# A helical minibinder against an Acinetobacter DUF2750 protein

Let's begin with a proline. It sits in a loop of our target, a DUF2750 domain-containing protein from Acinetobacter, and both helices of a 72-residue minibinder gather around it.

Here is the target: MFVSFLDQIDHEIIEKEQVIQLFAKIQATDLEYSNSGYLALDMPKQGQIILLFWWVDTTHLILRYDKNIPTVQQGESWLSCNEDLNLALFDVGDDTWLPLNSIISLDDAINVISELYDQPLNLSNQIKWQNVADVMWKD

And here is the starting design: LAGISHQQLQREYDGSVAQIQADHQAAVAANGGLTDELSAEFFRRIREALKHMHRMDIAVRRARKAERERRQ

This is the structural model for those sequences.
């Protein structure tokens, strides 16, 4: 799976256990110049899977799951969702406005990433998801 | 460079993906069907847009940090 992780890794093939270690061993100093990145996999017949991530702090993240399917006009885009009924947006850093109700724990994010390596076409049932189209974006 | 927000980069990425999807559908129609080559090009263009967004985000954050330090 191709991985970009903060300002440390730029679009390299990284295996499951190594990616889990990158997330599990996060330190506040790692977030100085970037809080984001992605995992990406091309599956020639089924589609392209992209997991975008944003660190909120060293114990919380927001995830976005994108599936791009070459046989259909439009792909899928899902954002992590927690139990909070507050629909407000907040700045996760550098004018990046995301929903407060999309924040999940690091442990949940690691579980989603682990499942992504094993079953990339399946939207994880370890957390709730919300369709990006249903979010009330500002700007 | 420091005037660019991550939200602008995200919007540009999403717009690029939408354009790549439209171009892909037009290419499939012009070819009379999907091929492995058309799928690979579709995935490649999205990966390039994704890499560009990530690299720009890092560059913008570094430029903003340097600007804040200069003002102190």
């Amino acid at each position: 799976m191709f991985v970009s992780f903060l300002d440390q890794i730029d679009h390299e093939i990284i295996e499951k256990e190594q990616v889990i270690q990158l997330f599990a061993k996060i330190q506040a100093t790692d977030l100085e110049y970037s809080n984001s990145g992605y995992l990406a996999l091309d599956m020639p017949k089924q589609g392209q899977i992209i997991l975008l991530f944003w660190w909120v702090d060293t114990t919380h993240l927001i995830l976005r799951y994108d599936k791009n399917i070459p046989t259909v006009q439009q792909g899928e885009s899902w954002l992590s969702c927690n139990e909070d009924l507050n629909l407000a947006l907040f700045d996760v850093g550098d004018d990046t406005w995301l929903p407060l109700n999309s924040i999940i724990s690091l442990d949940d994010a690691i579980n989603v990433i682990s499942e992504l390596y094993d079953q990339p076409l399946n939207l994880s049932n370890q957390i709730k998801w919300q369709n990006v189209a249903d979010v009330m974006w500002k700007d | 460079l420091a005037g660019i927000s991550h939200q602008q980069l995200q919007r540009e990425y999403d717009g690029s993906v939408a354009q790549i999807q439209a171009d892909h559908q037009a290419a499939v129609a012009a070819n009379g069907g999907l091929t492995d080559e058309l799928s690979a090009e579709f995935f490649r263009r999205i990966r390039e847009a994704l890499k560009h967004m990530h690299r720009m985000d890092i560059a913008v954050r570094r430029a903003r940090k340097a600007e804040r330090e200069r003002r102190q």

Every structure and change in binding we discuss is computed, with nothing measured at the bench. Substitutions are always in the binder, and each variant is compared with the working design, the best so far, which changes only when a variant improves on it.

## The strands and the proline loop

K51R, on the second helix, is predicted to leave binding about the same. Arginine keeps lysine's contact with target His11 and adds a salt bridge to target Asp10, without evident benefit.

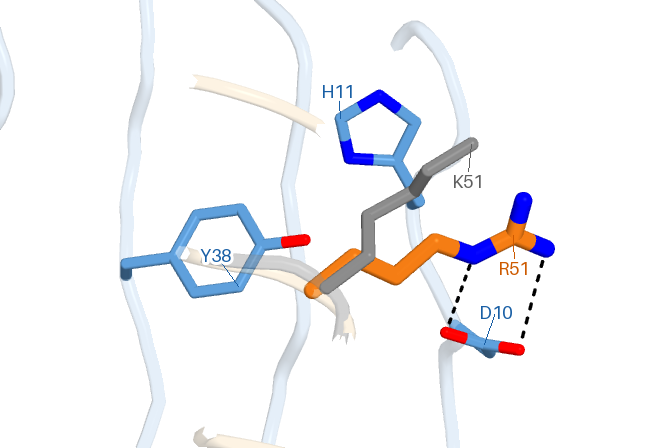
K51R beside target Asp10 and His11, with the old side chain gray, the new one orange and target residues blue. Each close-up shows one of several predicted models, with close polar atoms joined by dashes; only those that persist from model to model count as bonds in the text.

One turn away, R47I is predicted to strengthen binding. Isoleucine gives up a salt bridge to target Asp42 and contact with Phe2, and lies against the target's His11 and Gln48. A compact nonpolar group may suit these strands better than a long charged one. We carry R47I forward.

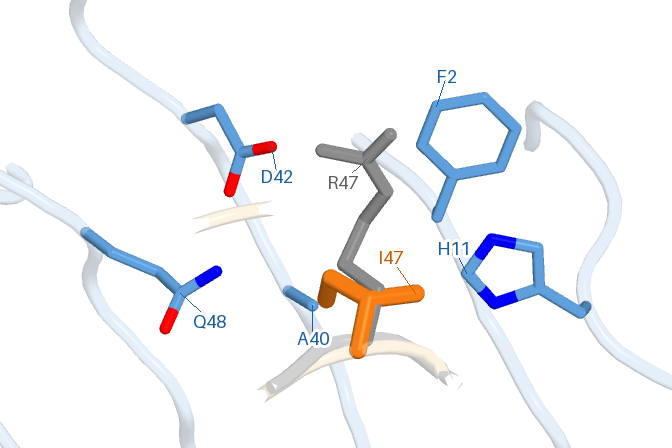
R47I among target Phe2, His11, Asp42 and Gln48.

On the first helix, Q25M makes little difference to predicted binding. A hydrogen bond to the backbone of target Val72 gives way to nonpolar contact with that residue, apparently an even trade.

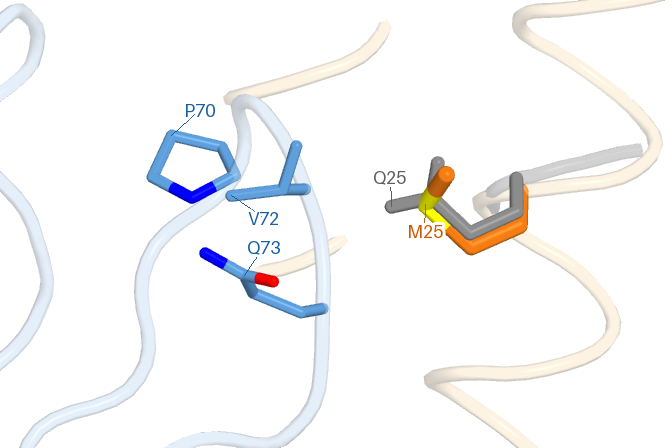
Q25M near target Val72 and Gln73.

F43H/R55E, both on the second helix, is predicted to bind worse. Histidine loses phenylalanine's contact with our proline, target Pro70, while glutamate turns a salt bridge with target Asp10 into a meeting of like charges. Either could be responsible.

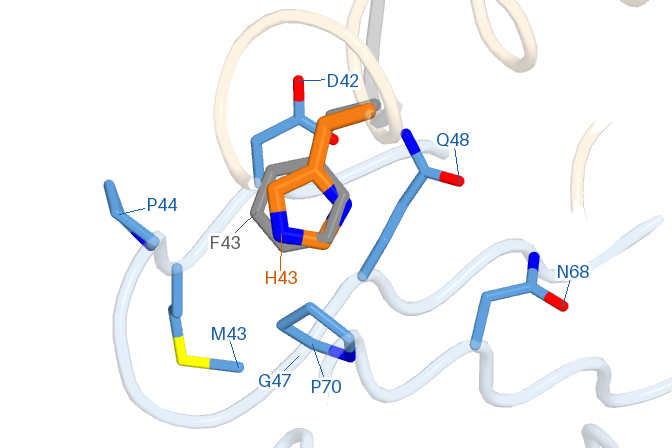
F43H with target Pro44, Gln48 and Pro70.

With F43Y, predicted binding holds steady. The ring keeps its contacts, Pro70 included, and tyrosine adds hydrogen bonds to the target backbone at Met43, Pro44 and Gly47. Meanwhile, binder Gln25 loses its bond to target Val72.

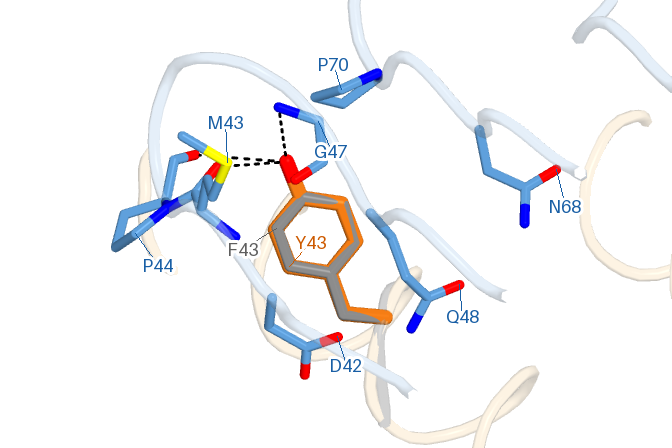
F43Y with target Met43, Pro44, Gly47 and Pro70.

Q21R, on the first helix, is also predicted to be neutral. Where glutamine only grazes the target, arginine hydrogen-bonds to its Asn68 and leans on its Gln74, to no clear advantage.

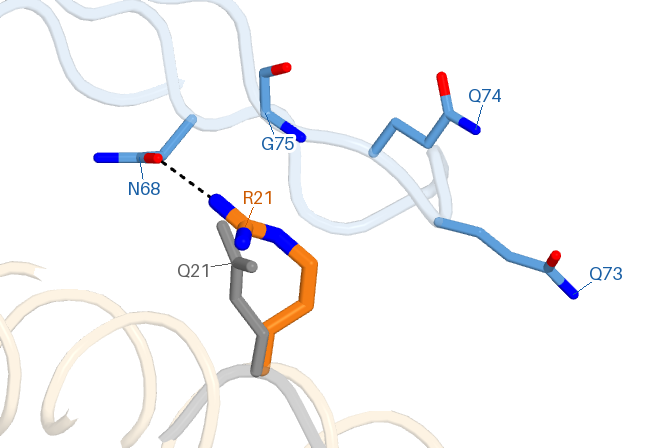
Q21R beside target Asn68 and Gln74.

Back on the second helix, F42Q/R55T is predicted to destabilize the complex severely. Glutamine hardly reaches the surface that phenylalanine covers at target Asn68 and Pro70, and threonine drops the salt bridge to target Asp10. We cannot separate the two losses.

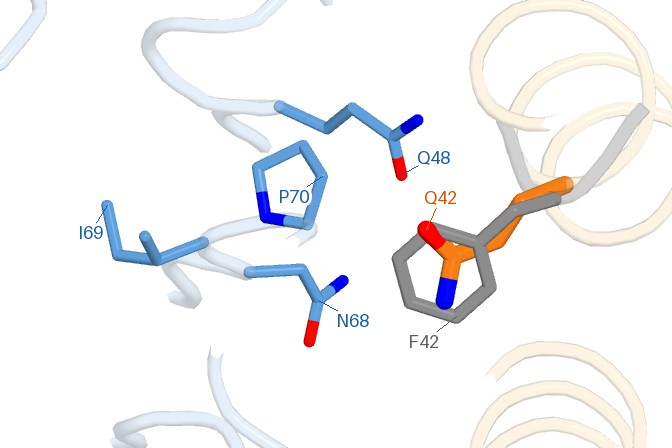
F42Q near target Asn68 and Pro70.

L50I, midway along that helix, leaves predicted stability essentially unchanged. Like leucine, isoleucine meets the target's Tyr38 and Ile50, and it also reaches target Leu52. This hydrophobic patch seems to accept either shape.

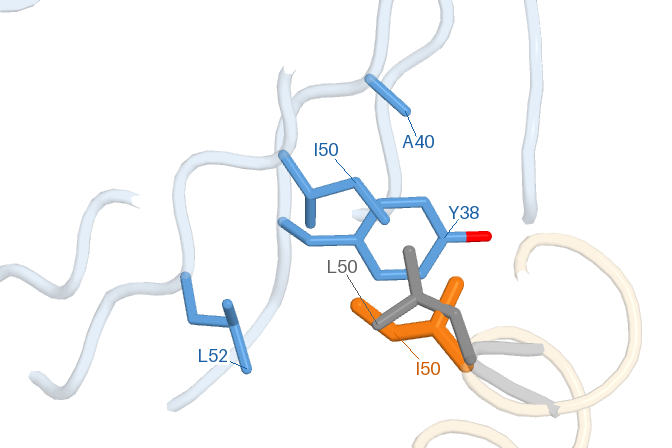
L50I against target Tyr38, Ile50 and Leu52.

## The acidic edge and the hydrophobic middle

E69R, near the binder's C terminus, is predicted to stabilize the complex. Glutamate has no lasting target contact and arginine merely brushes target Tyr33, so direct contact explains little. The charge reversal may suit this acidic region, and elsewhere binder Gln7 gains a backbone hydrogen bond with target Asp95. E69R joins the working design.

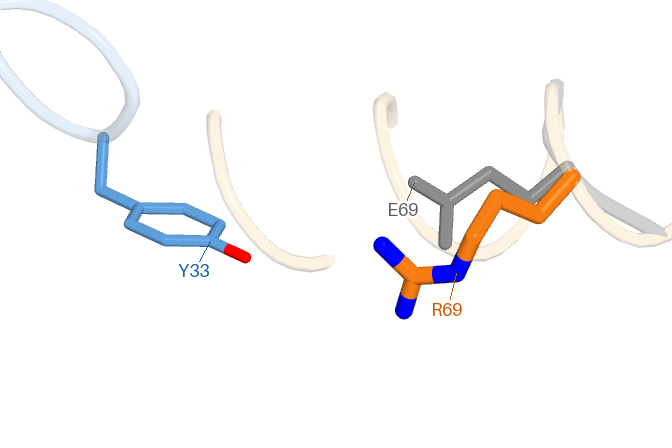
E69R near target Tyr33.

H6Q/R61I, one substitution on each helix, is predicted to weaken binding greatly. Both original residues hold target Asp94, histidine through its backbone and arginine through a salt bridge. Both links vanish and the binder shifts, with glutamine now against target Trp97 and Trp137, and isoleucine against target Asp7, Tyr33 and Ser34.

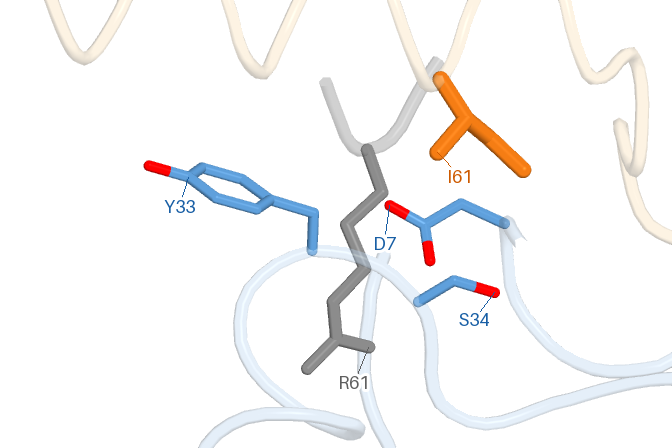
R61I by target Asp7, Tyr33 and Ser34, with the old binder laid onto the new pose.

For Y13W/Q25L, on the first helix, the prediction is weaker binding. Tryptophan settles on target Ile50, which tyrosine only skims, but leucine cannot make glutamine's hydrogen bond to target Val72. Q25M gives up that bond at no apparent cost, so its loss alone is an unconvincing explanation.

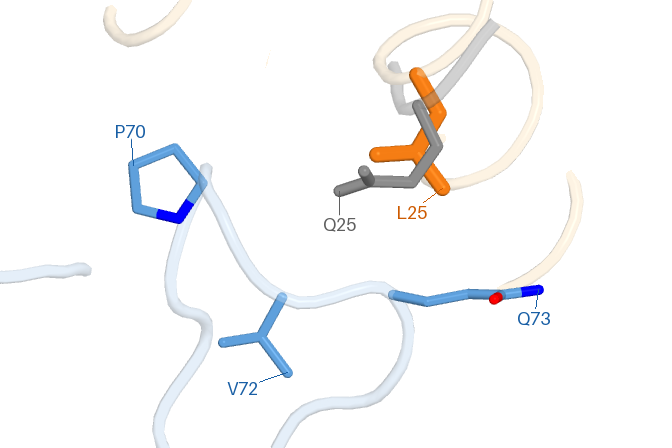
Q25L near target Val72 and Gln73.

F43K/H54V is predicted to bind far worse. Lysine keeps most of phenylalanine's neighbors but brings a charge in place of a ring. Farther along the second helix, valine still touches target Tyr38, yet loses histidine's contact with target Ser4 and its hydrogen bond to the Leu6 backbone. Both changes may contribute.

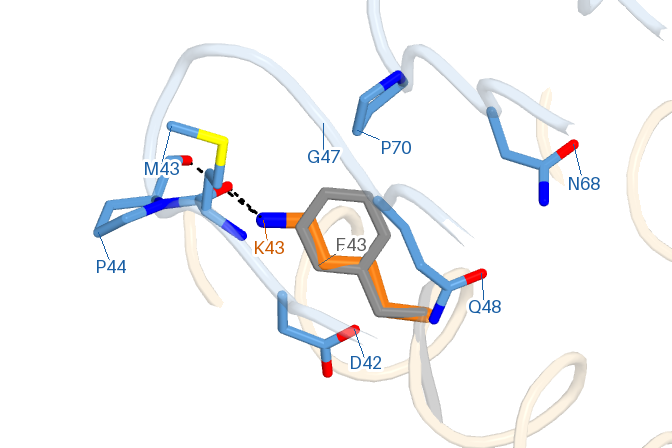
F43K among target Asp42, Gln48 and Pro70.

L50V alone is predicted to destabilize the complex sharply. Valine touches target Tyr38 but no longer target Ile50, and the binder changes position. Since leucine and isoleucine both serve here, the likely problem is reach: valine is one carbon smaller.

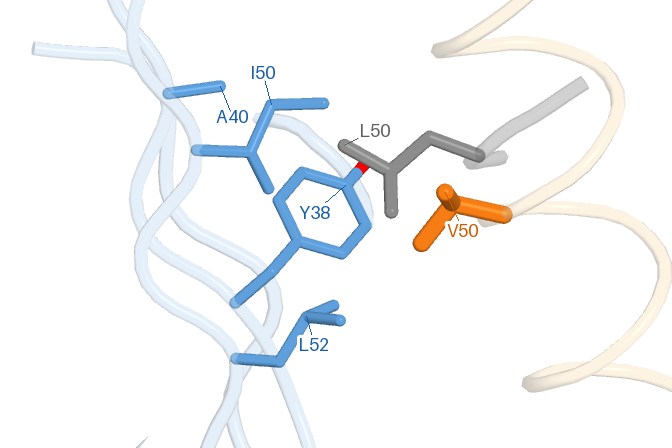
L50V with target Tyr38, Ile50 and Leu52.

## The loops around the rim

With F42R/R69K, predicted binding is much weaker. Arginine stays on target Pro70 but loses the ring's contact with Asn68, while lysine makes no lasting contact at all. Both variants that replace binder Phe42 fare badly, which suggests the ring matters, though neither isolates it.

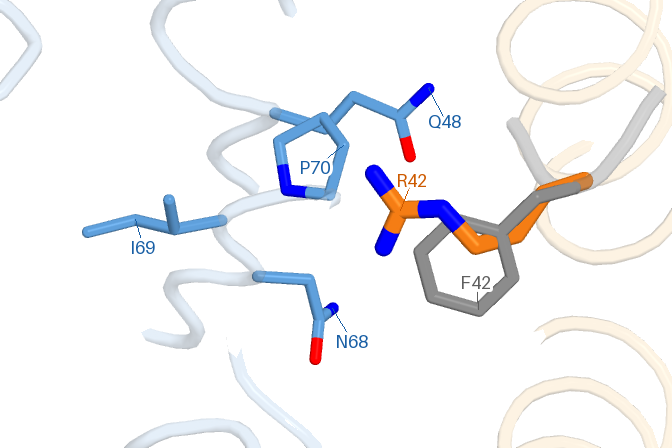
F42R near target Asn68 and Pro70.

S5H, in the binder's N-terminal loop, is predicted to weaken binding greatly. Serine rests against target Asp95; histidine does not, and binder His6 and Gln7 lose their backbone pairing with target Asp94 and Asp95. Perhaps only a small side chain lets the chains lie this close.

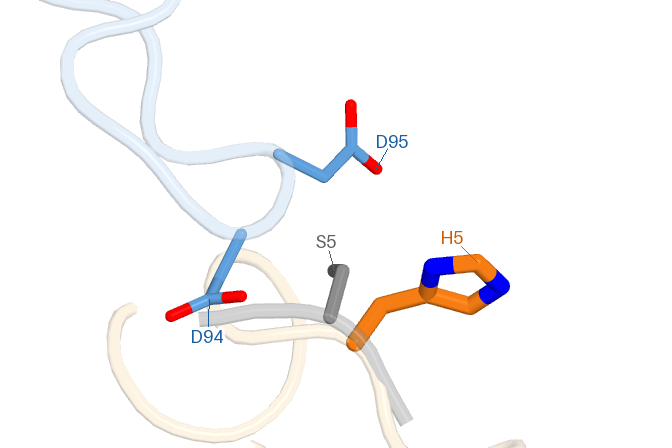
S5H beside target Asp94 and Asp95.

I47M/I58W, on the second helix, is predicted to destabilize the complex. Methionine keeps target His11 and exchanges Gln48 for Ala40, while tryptophan extends isoleucine's contact with target Asp7 through to Asp10. Despite that broader coverage, the backbone pairing with target Asp94 and Asp95 is disrupted, which may be the cost.

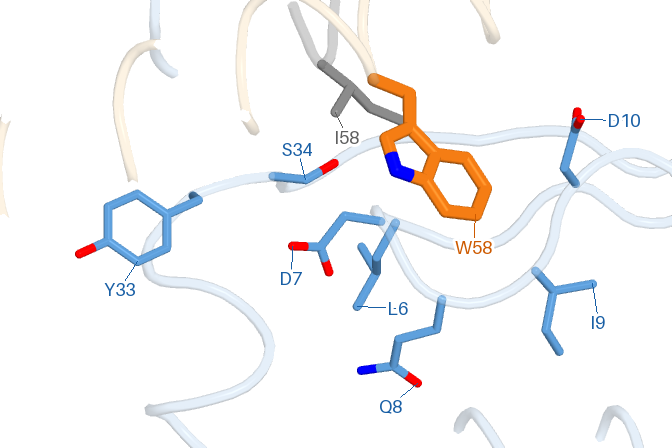
I58W along target Asp7, Gln8, Ile9 and Asp10.

Q21F/K65I is predicted to bind better. On the first helix, phenylalanine lies across target Asn68, Gln73, Gln74 and Gly75, a surface glutamine scarcely meets. On the second, isoleucine keeps lysine's contacts with target Glu32 and Tyr33. Salt bridges also form from binder Arg69 to target Glu32 and from binder Asp36 to target Lys45. The ring's flat face is a plausible contributor, but the gain belongs to the pair, and we keep both.

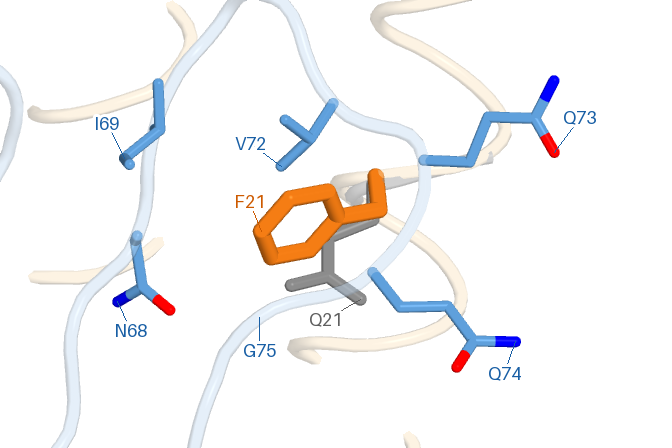
Q21F with target Asn68, Gln73, Gln74 and Gly75.

I46Y/I58V, on the second helix, is predicted to bind much worse. Tyrosine keeps isoleucine's contacts with target Gln48 and Asn68 and adds target Ile50, while valine still meets target Asp7. These local contacts don't explain the drop, although the distant backbone pairing with target Asp94 and Asp95 is lost again.

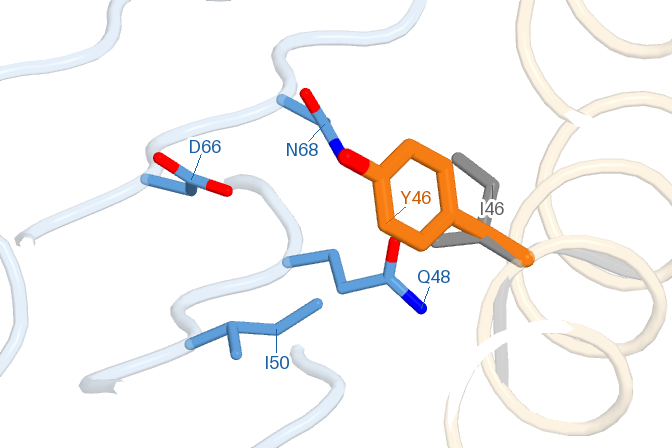
I46Y among target Gln48, Ile50 and Asn68.

## The whole interface

The best design overall carries Q21F/R47I/K65I/E69R. It is predicted to bind far better than the start, with a confidently modelled interface.

Its sequence is: LAGISHQQLQREYDGSVAQIFADHQAAVAANGGLTDELSAEFFRRIIEALKHMHRMDIAVRRARIAERRRRQ

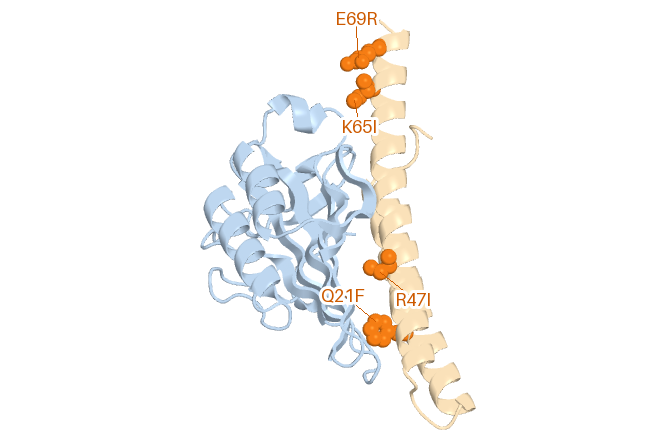
The final complex, with the target pale blue, the binder pale orange and side chains that differ from the start as orange spheres.

So what does this target want? Over its strands, the predictions favor isoleucine over arginine at binder position 47, and leucine or isoleucine at 50. Around its proline loop, they favor aromatic rings: phenylalanine or tyrosine at binder position 43 and, judging only from paired substitutions, phenylalanine at 21 and 42.

Along the acidic edge, they favor serine at binder position 5, next to the backbone pairing, and arginine over glutamate at 69. Paired variants also support keeping the binder's His54, Arg55 and Arg61 for their polar contacts, and isoleucine at 46, 58 and 65.

They argue against shrinking binder position 50, putting bulk at 5, or facing target Asp10 with another acid. And extra contacts are no guarantee: several variants gain them and are predicted to bind no better, or worse.